An exposed β-sheet offers a binder little to grip: nonpolar side chains lie among amides and carboxylates, and covering the former risks stripping water from the latter. Such a surface, on the HPr family phosphocarrier protein of Lacrimispora indolis, was the site for a nanobody. All structures and binding effects described here came from computation rather than experiment.

Target sequence: MEAFNFKVRVPVGIHVRNALLLSQKTVHYQSNIALHKGNRVANAKKLMDIMILRVRCGDEILFIMEGPDEKEMLNGVREFCEKNL

Starting nanobody: EVQLVESGGGLVQPGGSLRLSCVGSGRTIRISSLGWYRQAPGQEPEFLARISRSGETVYADSVKGRFTISRDLAKSTVYLQMDYLKPEDTAVYYCNALDMRYIASAWGQGTQVTVSS

Co-folded model of the target and the binder:
């Protein structure tokens, strides 16, 4: 299991464009990925699930990844967040 | 039906310790990633700790070194050992079970922890 905490810096938060890019990134991996905001959880492979969380600038989010390629997924998700969120 | 029941909360002095328990079904505890969260009044819920199905643990920086998550599969229970408690640890503490296959989540009712002199 891998976990990655991130504080969102981009002013728009997570909205349709960067949520789509995130989901396209995560679907490349076999591992499962959950995205947490507070007590709400989304499947980070599904655009609509990500959008429903309504993540805003300054929010703390937590990715939990579990599966055969979870370490590779962690590296990809961390890079994505640092460059895009 | 997935049922999680927290216990072990209470009033403790600064510097004290508490151990929270969360009892679930044997299947739920075995197949889920298990976690602890807390919420103080007027604040968003805060992640504290999580233990995977394989027993790997992760902690929030705010509690690393003071809190320890563990589980006993035979008793269908996940624990949060809390040491060196501070007034800012005052909150309702929630247990969470997450089935990573379906991203399906269940929560307990919460247990109050109050750290005050």
């Amino acid at each position: 299991m891998e976990a990655f905490n991130f504080k969102v810096r981009v002013p728009v938060g997570i909205h349709v464009r960067n949520a789509l890019l995130l989901s396209q990134k995560t679907v490349h991996y076999q591992s499962n990925i959950a995205l947490h905001k507070g007590n709400r959880v989304a499947n980070a492979k599904k655009l609509m699930d990500i959008m429903i969380l309504r993540v805003r600038c300054g929010d703390e989010i937590l990715f939990i990844m579990e599966g055969p390629d979870e370490k590779e997924m962690l590296n990809g998700v961390r890079e994505f967040c640092e460059k895009n969120l | 039906e997935v049922q999680l029941v927290e216990s072990g909360g209470g009033l403790v002095q600064p510097g004290g310790s508490l151990r929270l328990s969360c009892v679930g079904s044997g299947r739920t505890i075995r197949i889920s990633s298990l976690g602890w969260y807390r919420q103080a009044p007027g604040q968003e819920p805060e992640f504290l700790a999580r233990i995977s199905r394989s027993g790997e643990t992760v902690y929030a920086d705010s509690v690393k070194g003071r809190f320890t998550i563990s589980r006993d599969l035979a008793k269908s229970t996940v624990y949060l050992q809390m040491d060196y408690l501070k007034p800012e640890d005052t909150a309702v503490y929630y247990c969470n079970a997450l089935d990573m296959r379906y991203i399906a989540s269940a929560w307990g009712q919460g247990t109050q922890v109050t750290v005050s002199s």

Numbering runs sequentially along each chain, without an antibody scheme. Initially, the nanobody's CDR3 lay across target strands bearing Ala34, Val41 and Ile64. CDR2 met the target's N-terminus and Glu66, while framework residues touched target Gly38, Asn39 and Leu62. Each mutant was built on and compared with the best design so far, called the reference. All mutations were in the nanobody.

## Mutant 1: CDR2 and CDR3

Ser52→Gly + Glu56→Gln + Leu98→Glu reduced predicted binding. Ser52 had rested on target Met1, Glu56 had hydrogen-bonded to that residue's backbone, and Leu98 had grazed target Ala34, His36, Val41 and Ile64. No reliable pose emerged. A carboxylate in Leu98's largely nonpolar surroundings may have been costly, although it was not tested alone.

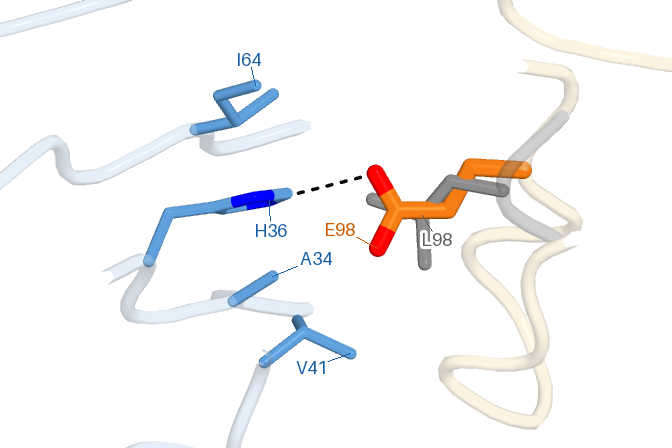
Leu98→Glu near target Ala34, His36, Val41 and Ile64, with the old side chain gray, the new one orange and target residues blue. In every panel, a dashed line is a polar contact in that particular model; the text counts only contacts that most of the models share.

## Mutant 2: positions 56, 100 and 103

With Glu56→Ser + Met100→Arg + Ile103→Pro, predicted affinity was far lower. Met100 had covered target Asn32, Ala34, Ile64, Met65 and Glu66, with a backbone hydrogen bond to Asn32, while Ile103 had covered target Ala34 and Val41 through Asn43. The mutant could not be placed with confidence. Arginine's charge and proline's constrained backbone plausibly disrupted this CDR3 packing.

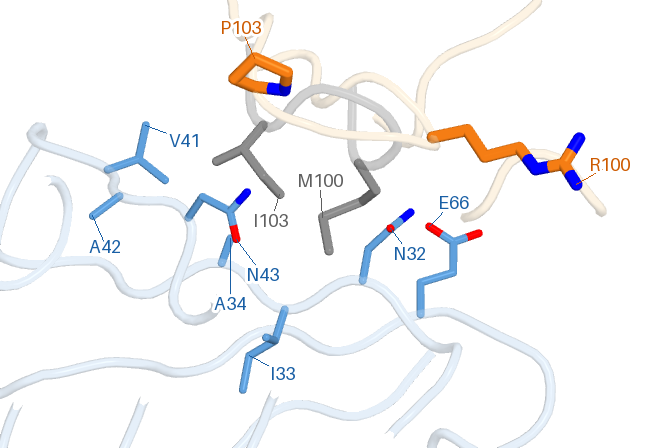
Met100→Arg + Ile103→Pro with target Asn32, Ala34, Val41, Asn43 and Glu66.

## Mutant 3: CDR1 and CDR2

Ser33→Arg + Val58→Ile made the nanobody much less likely to bind, by the model. Ser33 had only brushed target Met1, and Val58 had lain against target Met1 and Ala3. Both replacements added bulk near the N-terminus, but with the pose uncertain, crowding remained a conjecture.

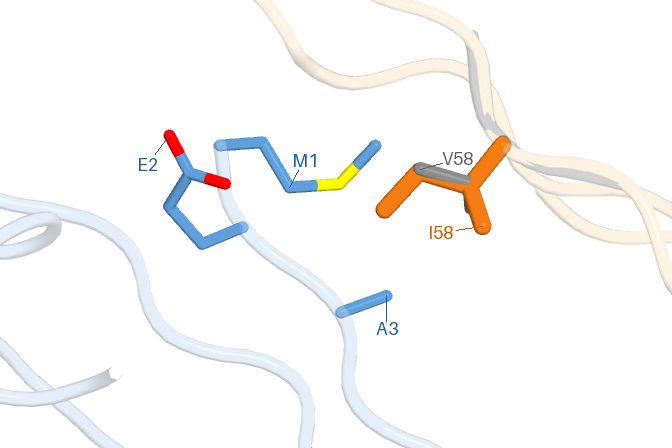
Val58→Ile, laid onto the earlier design's pose, beside target Met1, Glu2 and Ala3.

## Mutant 4: positions 56 and 105

Glu56→Lys + Ser105→Asn left predicted binding essentially unchanged. Lysine removed a like-charge pairing with target Glu70 but lost the hydrogen bond to target Met1. Asn105 packed on target Val41, as serine had. Gains and losses may have cancelled, and the starting design remained the reference.

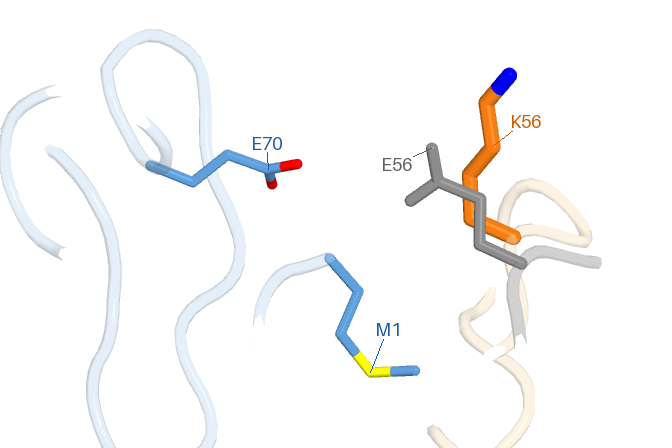
Glu56→Lys near target Met1 and Glu70.

## Mutant 5: positions 52, 98 and 100

Predicted affinity fell sharply with Ser52→Gly + Leu98→Glu + Met100→Lys, and no dependable pose was found. Glycine removed the side chain beside target Met1, and charges replaced two nonpolar residues facing target Ala34 and Ile64. Burying those charges would probably have carried a desolvation cost.

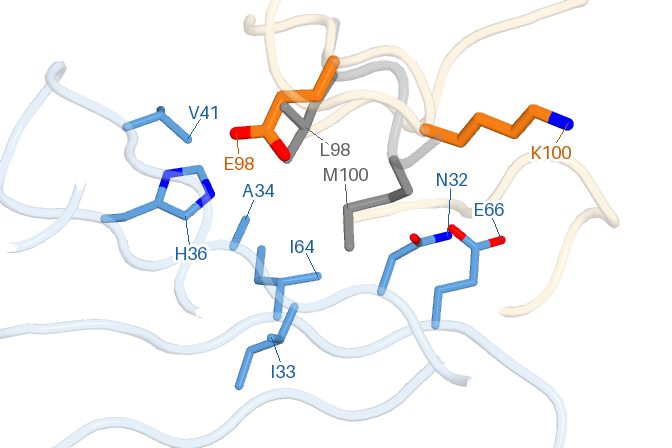
Met100→Lys + Leu98→Glu with target Asn32, Ala34, His36, Val41, Ile64 and Glu66.

## Mutant 6: positions 33, 51 and 52

For Ser33→Leu + Ile51→Gln + Ser52→Thr, predicted binding was greatly reduced. Ser52 had packed on target Met1, which the other two barely reached. The new arrangement was unresolved. Extra bulk might have crowded Met1, or glutamine might have unsettled CDR2, since this isoleucine usually faces the nanobody's core.

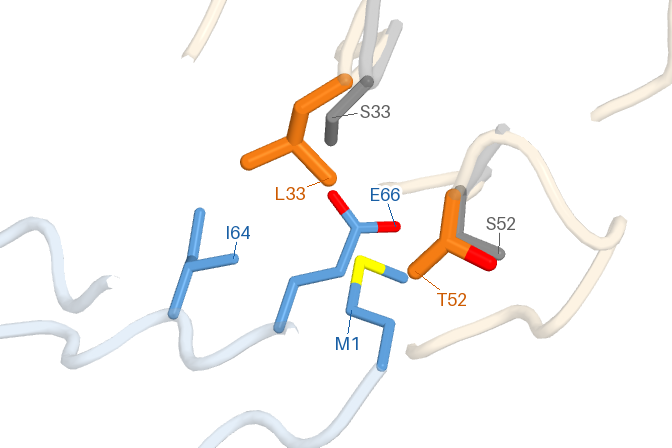
Ser52→Thr + Ser33→Leu, laid onto the earlier design's pose, near target Met1, Ile64 and Glu66.

## Mutant 7: two leucines

The Ile51→Leu + Met100→Leu mutant was far less likely to bind, by the model, and lacked a credible pose. Both mutations preserved hydrophobicity, which suggested that shape mattered. Branched leucine may not have followed flexible Met100 between target Asn32 and Ile64, though the change at 51, on the fringe of target Met1, could also have contributed.

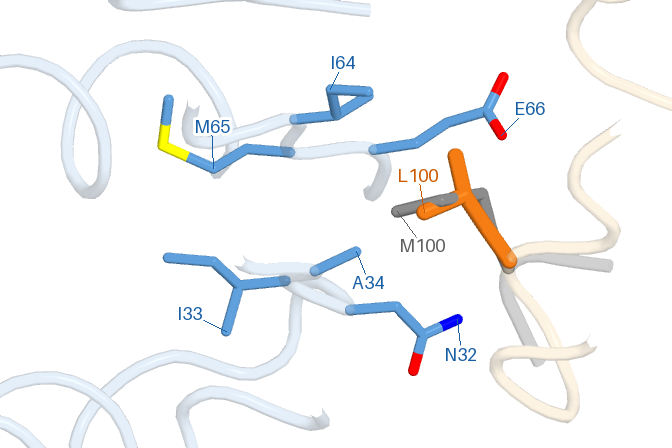
Met100→Leu among target Asn32, Ala34, Ile64, Met65 and Glu66.

## Mutant 8: all three CDRs

Ile29→Glu + Glu56→Ser + Ala104→Trp improved predicted binding. Position 29 had no lasting target contact before or after. Ser56 shed the charge near target Glu70 but only grazed target Met1, and Trp104 newly brushed target Val41. Elsewhere, Val58 gained packing on target Glu2, and Leu98 on target Ala34 and Ile64. Closer seating may explain the gain, which could not be assigned to one mutation. This mutant became the reference.

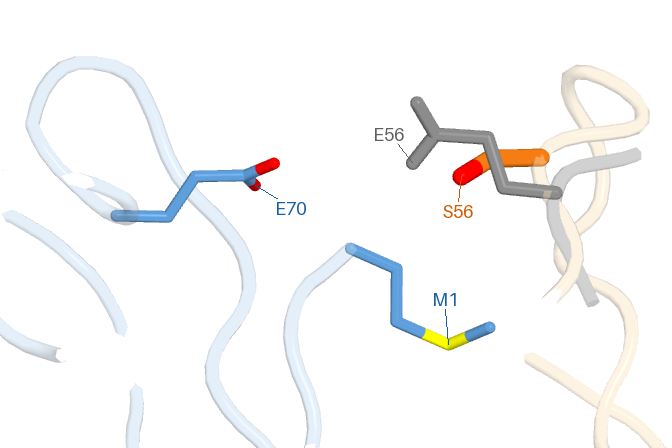
Glu56→Ser near target Met1 and Glu70.

## Mutant 9: position 103

Ile103→Gly alone lowered predicted affinity. Isoleucine had packed against target Ala34, Ala42 and Asn43, whereas glycine hardly touched that strand surface. Ser52 gained a hydrogen bond to target Glu66, but Met100 lost its bond to target Asn32 and Leu98 left target Ile64. The isoleucine apparently both covered the sheet and positioned its neighbors.

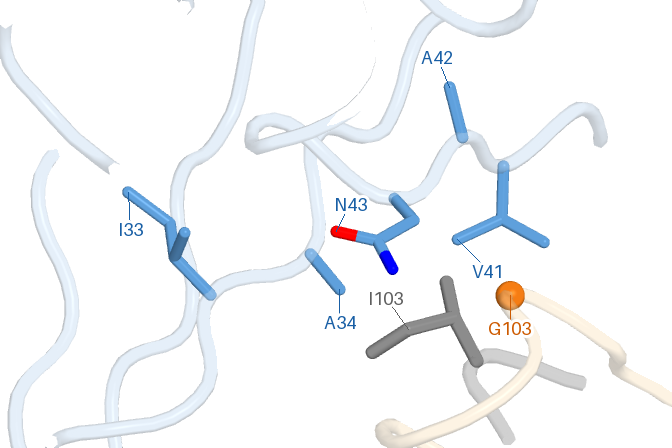
Ile103→Gly over target Ile33, Ala34, Val41, Ala42 and Asn43.

## Mutant 10: positions 58 and 105

Predicted binding was reduced by Val58→Met + Ser105→Leu. Of valine's target partners Met1, Glu2 and Ala3, methionine kept only Ala3. Leu105 packed on target His36 and Val41, but Tyr37 lost target Leu62 and Leu98 lost target Ala34. The larger side chains seemed to shift the fit, trading away established contacts.

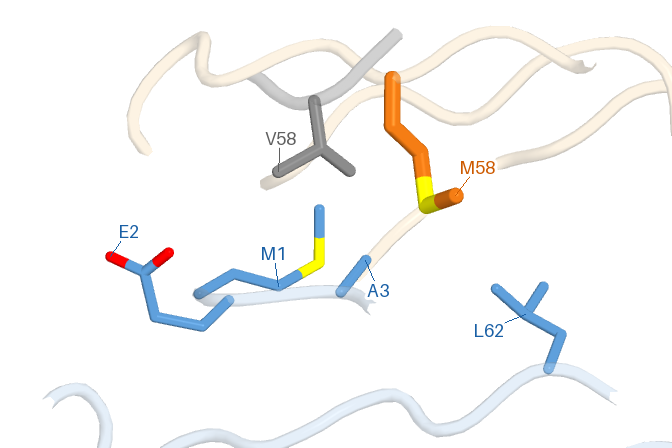
Val58→Met near target Met1, Glu2, Ala3 and Leu62.

## Mutant 11: position 56

Ser56→Asp left the nanobody about as likely to bind, by the model. Serine had skimmed target Met1, while aspartate brought a negative charge near target Glu70. Its tolerance suggested that charge repulsion here had been a minor factor in mutant 8's improvement. Ser56 was retained.

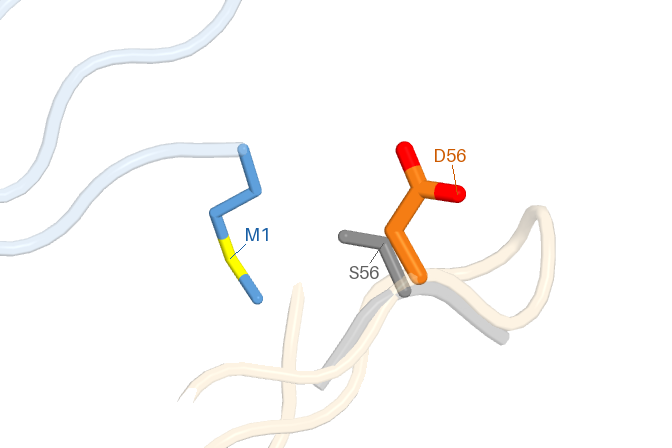
Ser56→Asp beside target Met1.

## Mutant 12: position 57

Predicted affinity was much the same after Thr57→Ser. Both residues made only glancing contact with target Met1, so threonine's methyl group apparently contributed little. The reference stood.

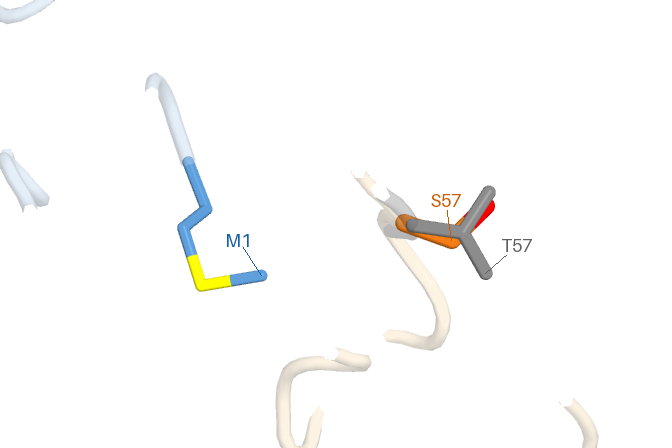
Thr57→Ser beside target Met1.

## Mutant 13: positions 57, 98 and 103

Thr57→Ser + Leu98→Ile + Ile103→Arg greatly reduced predicted binding. Ile98 touched target His36 instead of Ala34 and Ile64, and Arg103 held no steady contact. Met100 lost target Ile64 and its hydrogen bond to target Asn32. New bonds from Ser52 and Ser54 to target Glu66 did not compensate. Since Thr57→Ser alone was neutral, the CDR3 mutations were the likely cause.

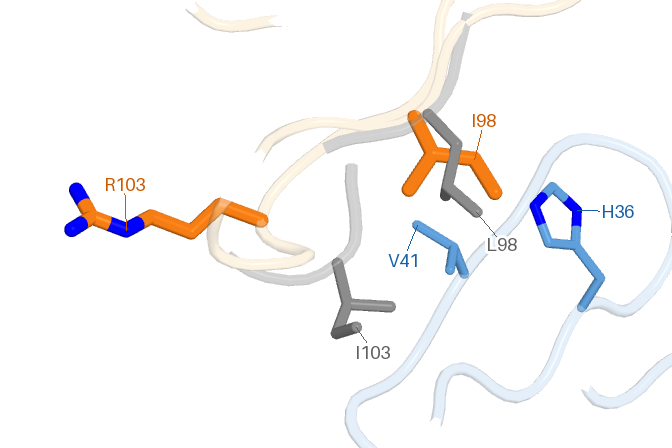
Ile103→Arg + Leu98→Ile near target His36 and Val41, with the old binder laid onto the new pose.

## Mutant 14: position 105

Ser105→Asn raised predicted affinity. Serine had scarcely reached target Val41 in this reference, whereas asparagine packed against it, and Ile103 did so too. The slightly longer side chain probably filled a gap. Its benefit in mutant 4 may have been masked by Lys56, or absent because serine there already reached Val41. The mutation was carried forward.

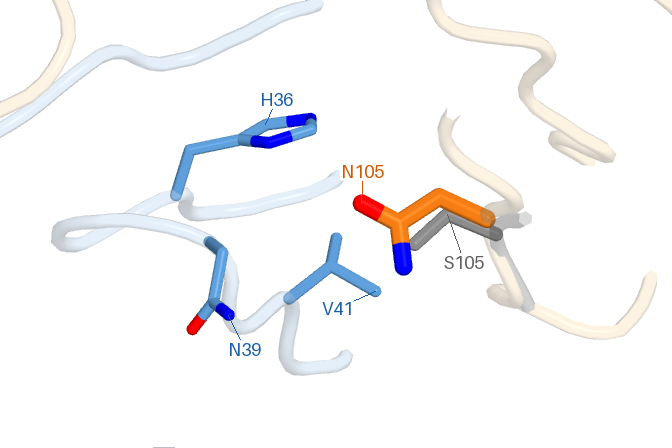
Ser105→Asn near target His36, Asn39 and Val41.

## Mutant 15: positions 30, 56 and 103

By the model, Arg30→Ile + Ser56→Lys + Ile103→Gly was less likely to bind. Position 30 stayed clear of the target. Lys56 forfeited the hydrogen bond that Ser56 now made to the backbone of target Met1, and Gly103 gave up packing on target Ala34 and Val41 through Asn43. Leu98 again left target Ile64, echoing mutant 9 and implicating the glycine.

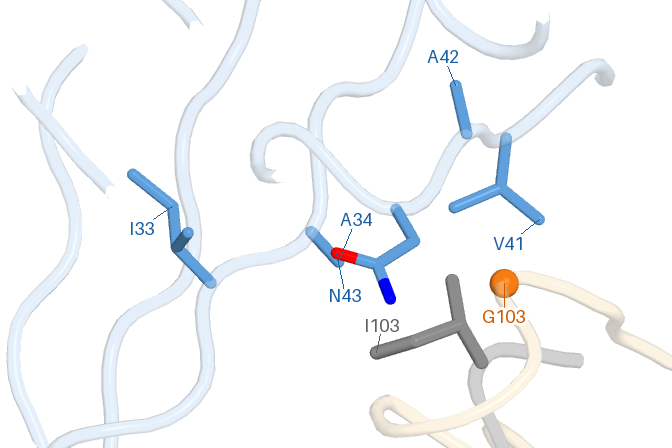
Ile103→Gly against target Ile33, Ala34, Val41, Ala42 and Asn43.

## Mutant 16: two tyrosines and a glutamate

Ser33→Tyr + Ser56→Tyr + Arg101→Glu gave a far lower predicted affinity. The serines had bordered target Met1, with Ser56 bonded to its backbone, and Arg101 had grazed target Asn32. Without a trustworthy pose, crowding by the rings could not be distinguished from the effect of reversing a charge.

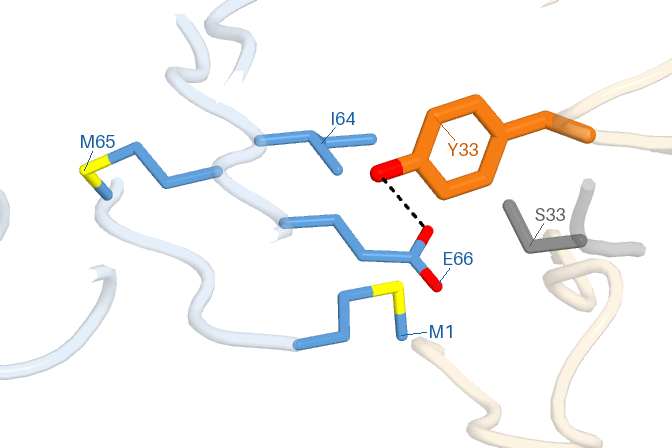
Ser33→Tyr near target Met1, Ile64, Met65 and Glu66.

## Mutant 17: two asparagines

With Ser52→Asn + Asp99→Asn, predicted binding was improved. Asn52 kept serine's packing on target Met1 and added a hydrogen bond to target Glu66, a natural acceptor for an amide donor. Leu98 also gained target His36. Position 99 made no steady contact in either form, although neutralizing it may have helped indirectly. Both mutations entered the reference.

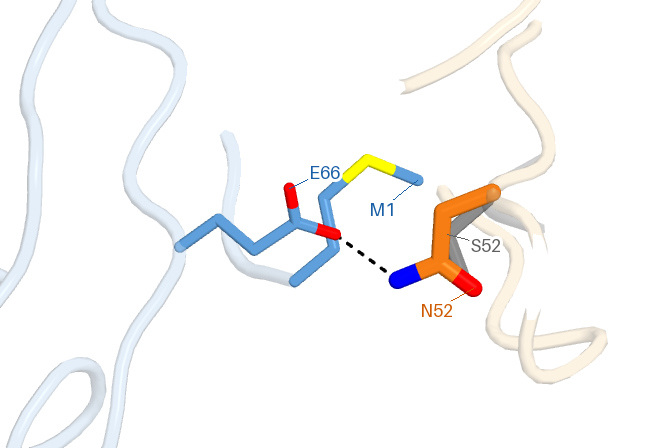
Ser52→Asn with target Met1 and Glu66.

## Mutant 18: positions 52, 100 and 103

Asn52→Ser + Met100→Arg + Ile103→Pro made binding much less likely, by the model, and left the pose undefined. It replaced the amide bonded to target Glu66 and both side chains spanning the sheet around target Ala34. As in mutant 2, loss of that nonpolar cover was a plausible cause.

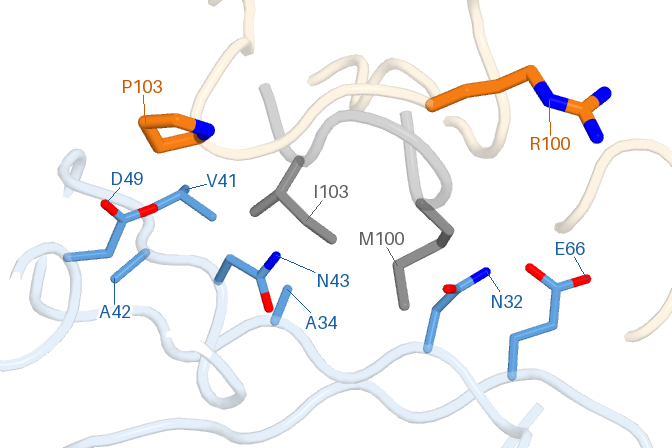
Ile103→Pro + Met100→Arg with target Asn32, Ala34, Val41, Asn43, Asp49 and Glu66.

## The resulting design

Mutant 17 was the best overall, with a confidently modelled interface and much higher predicted affinity than the start. It carried Ile29→Glu + Ser52→Asn + Glu56→Ser + Asp99→Asn + Ala104→Trp + Ser105→Asn.

Final nanobody: EVQLVESGGGLVQPGGSLRLSCVGSGRTERISSLGWYRQAPGQEPEFLARINRSGSTVYADSVKGRFTISRDLAKSTVYLQMDYLKPEDTAVYYCNALNMRYIWNAWGQGTQVTVSS

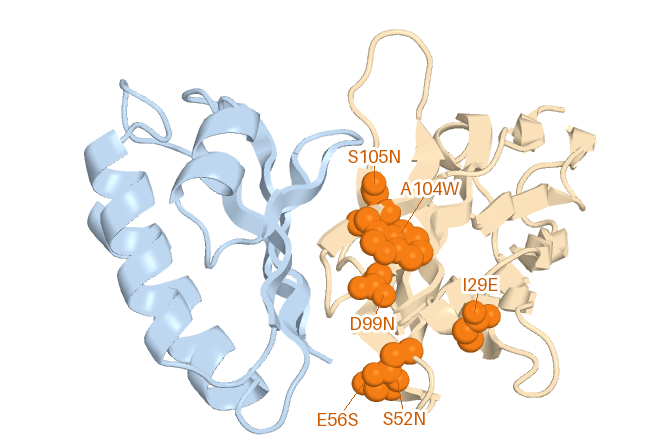
The final complex, with the target pale blue, the nanobody pale orange and side chains differing from the start as orange spheres.

The predictions favored nonpolar CDR3 side chains across the target's sheet: Leu98 on Ala34, His36 and Ile64, Met100 between Asn32 and Glu66, and Ile103 on Ala34 and Val41 through Asn43. Only Ile103's contribution was isolated. In the framework, aromatic Tyr37 and Phe47 covered target Leu62, and Trp107 bonded to the backbone of target Asn39, though none was varied.

Around this center, the model preferred modest side chains: Asn105 against target Val41, Asn52 bonded to target Glu66, and Val58 along the target's N-terminus, where Arg50 also packed. Ser56 bonded to target Met1, but its position tolerated aspartate.

The changes to avoid, as predicted, were glycine at 103 and, on the evidence of combined mutations, charges at 98, 100 or 103, proline at 103, and added bulk at 33 or 58. Even conservative exchanges at 98 and 100 appeared only in mutants with reduced predicted binding, suggesting that this surface selected for shape as well as hydrophobicity.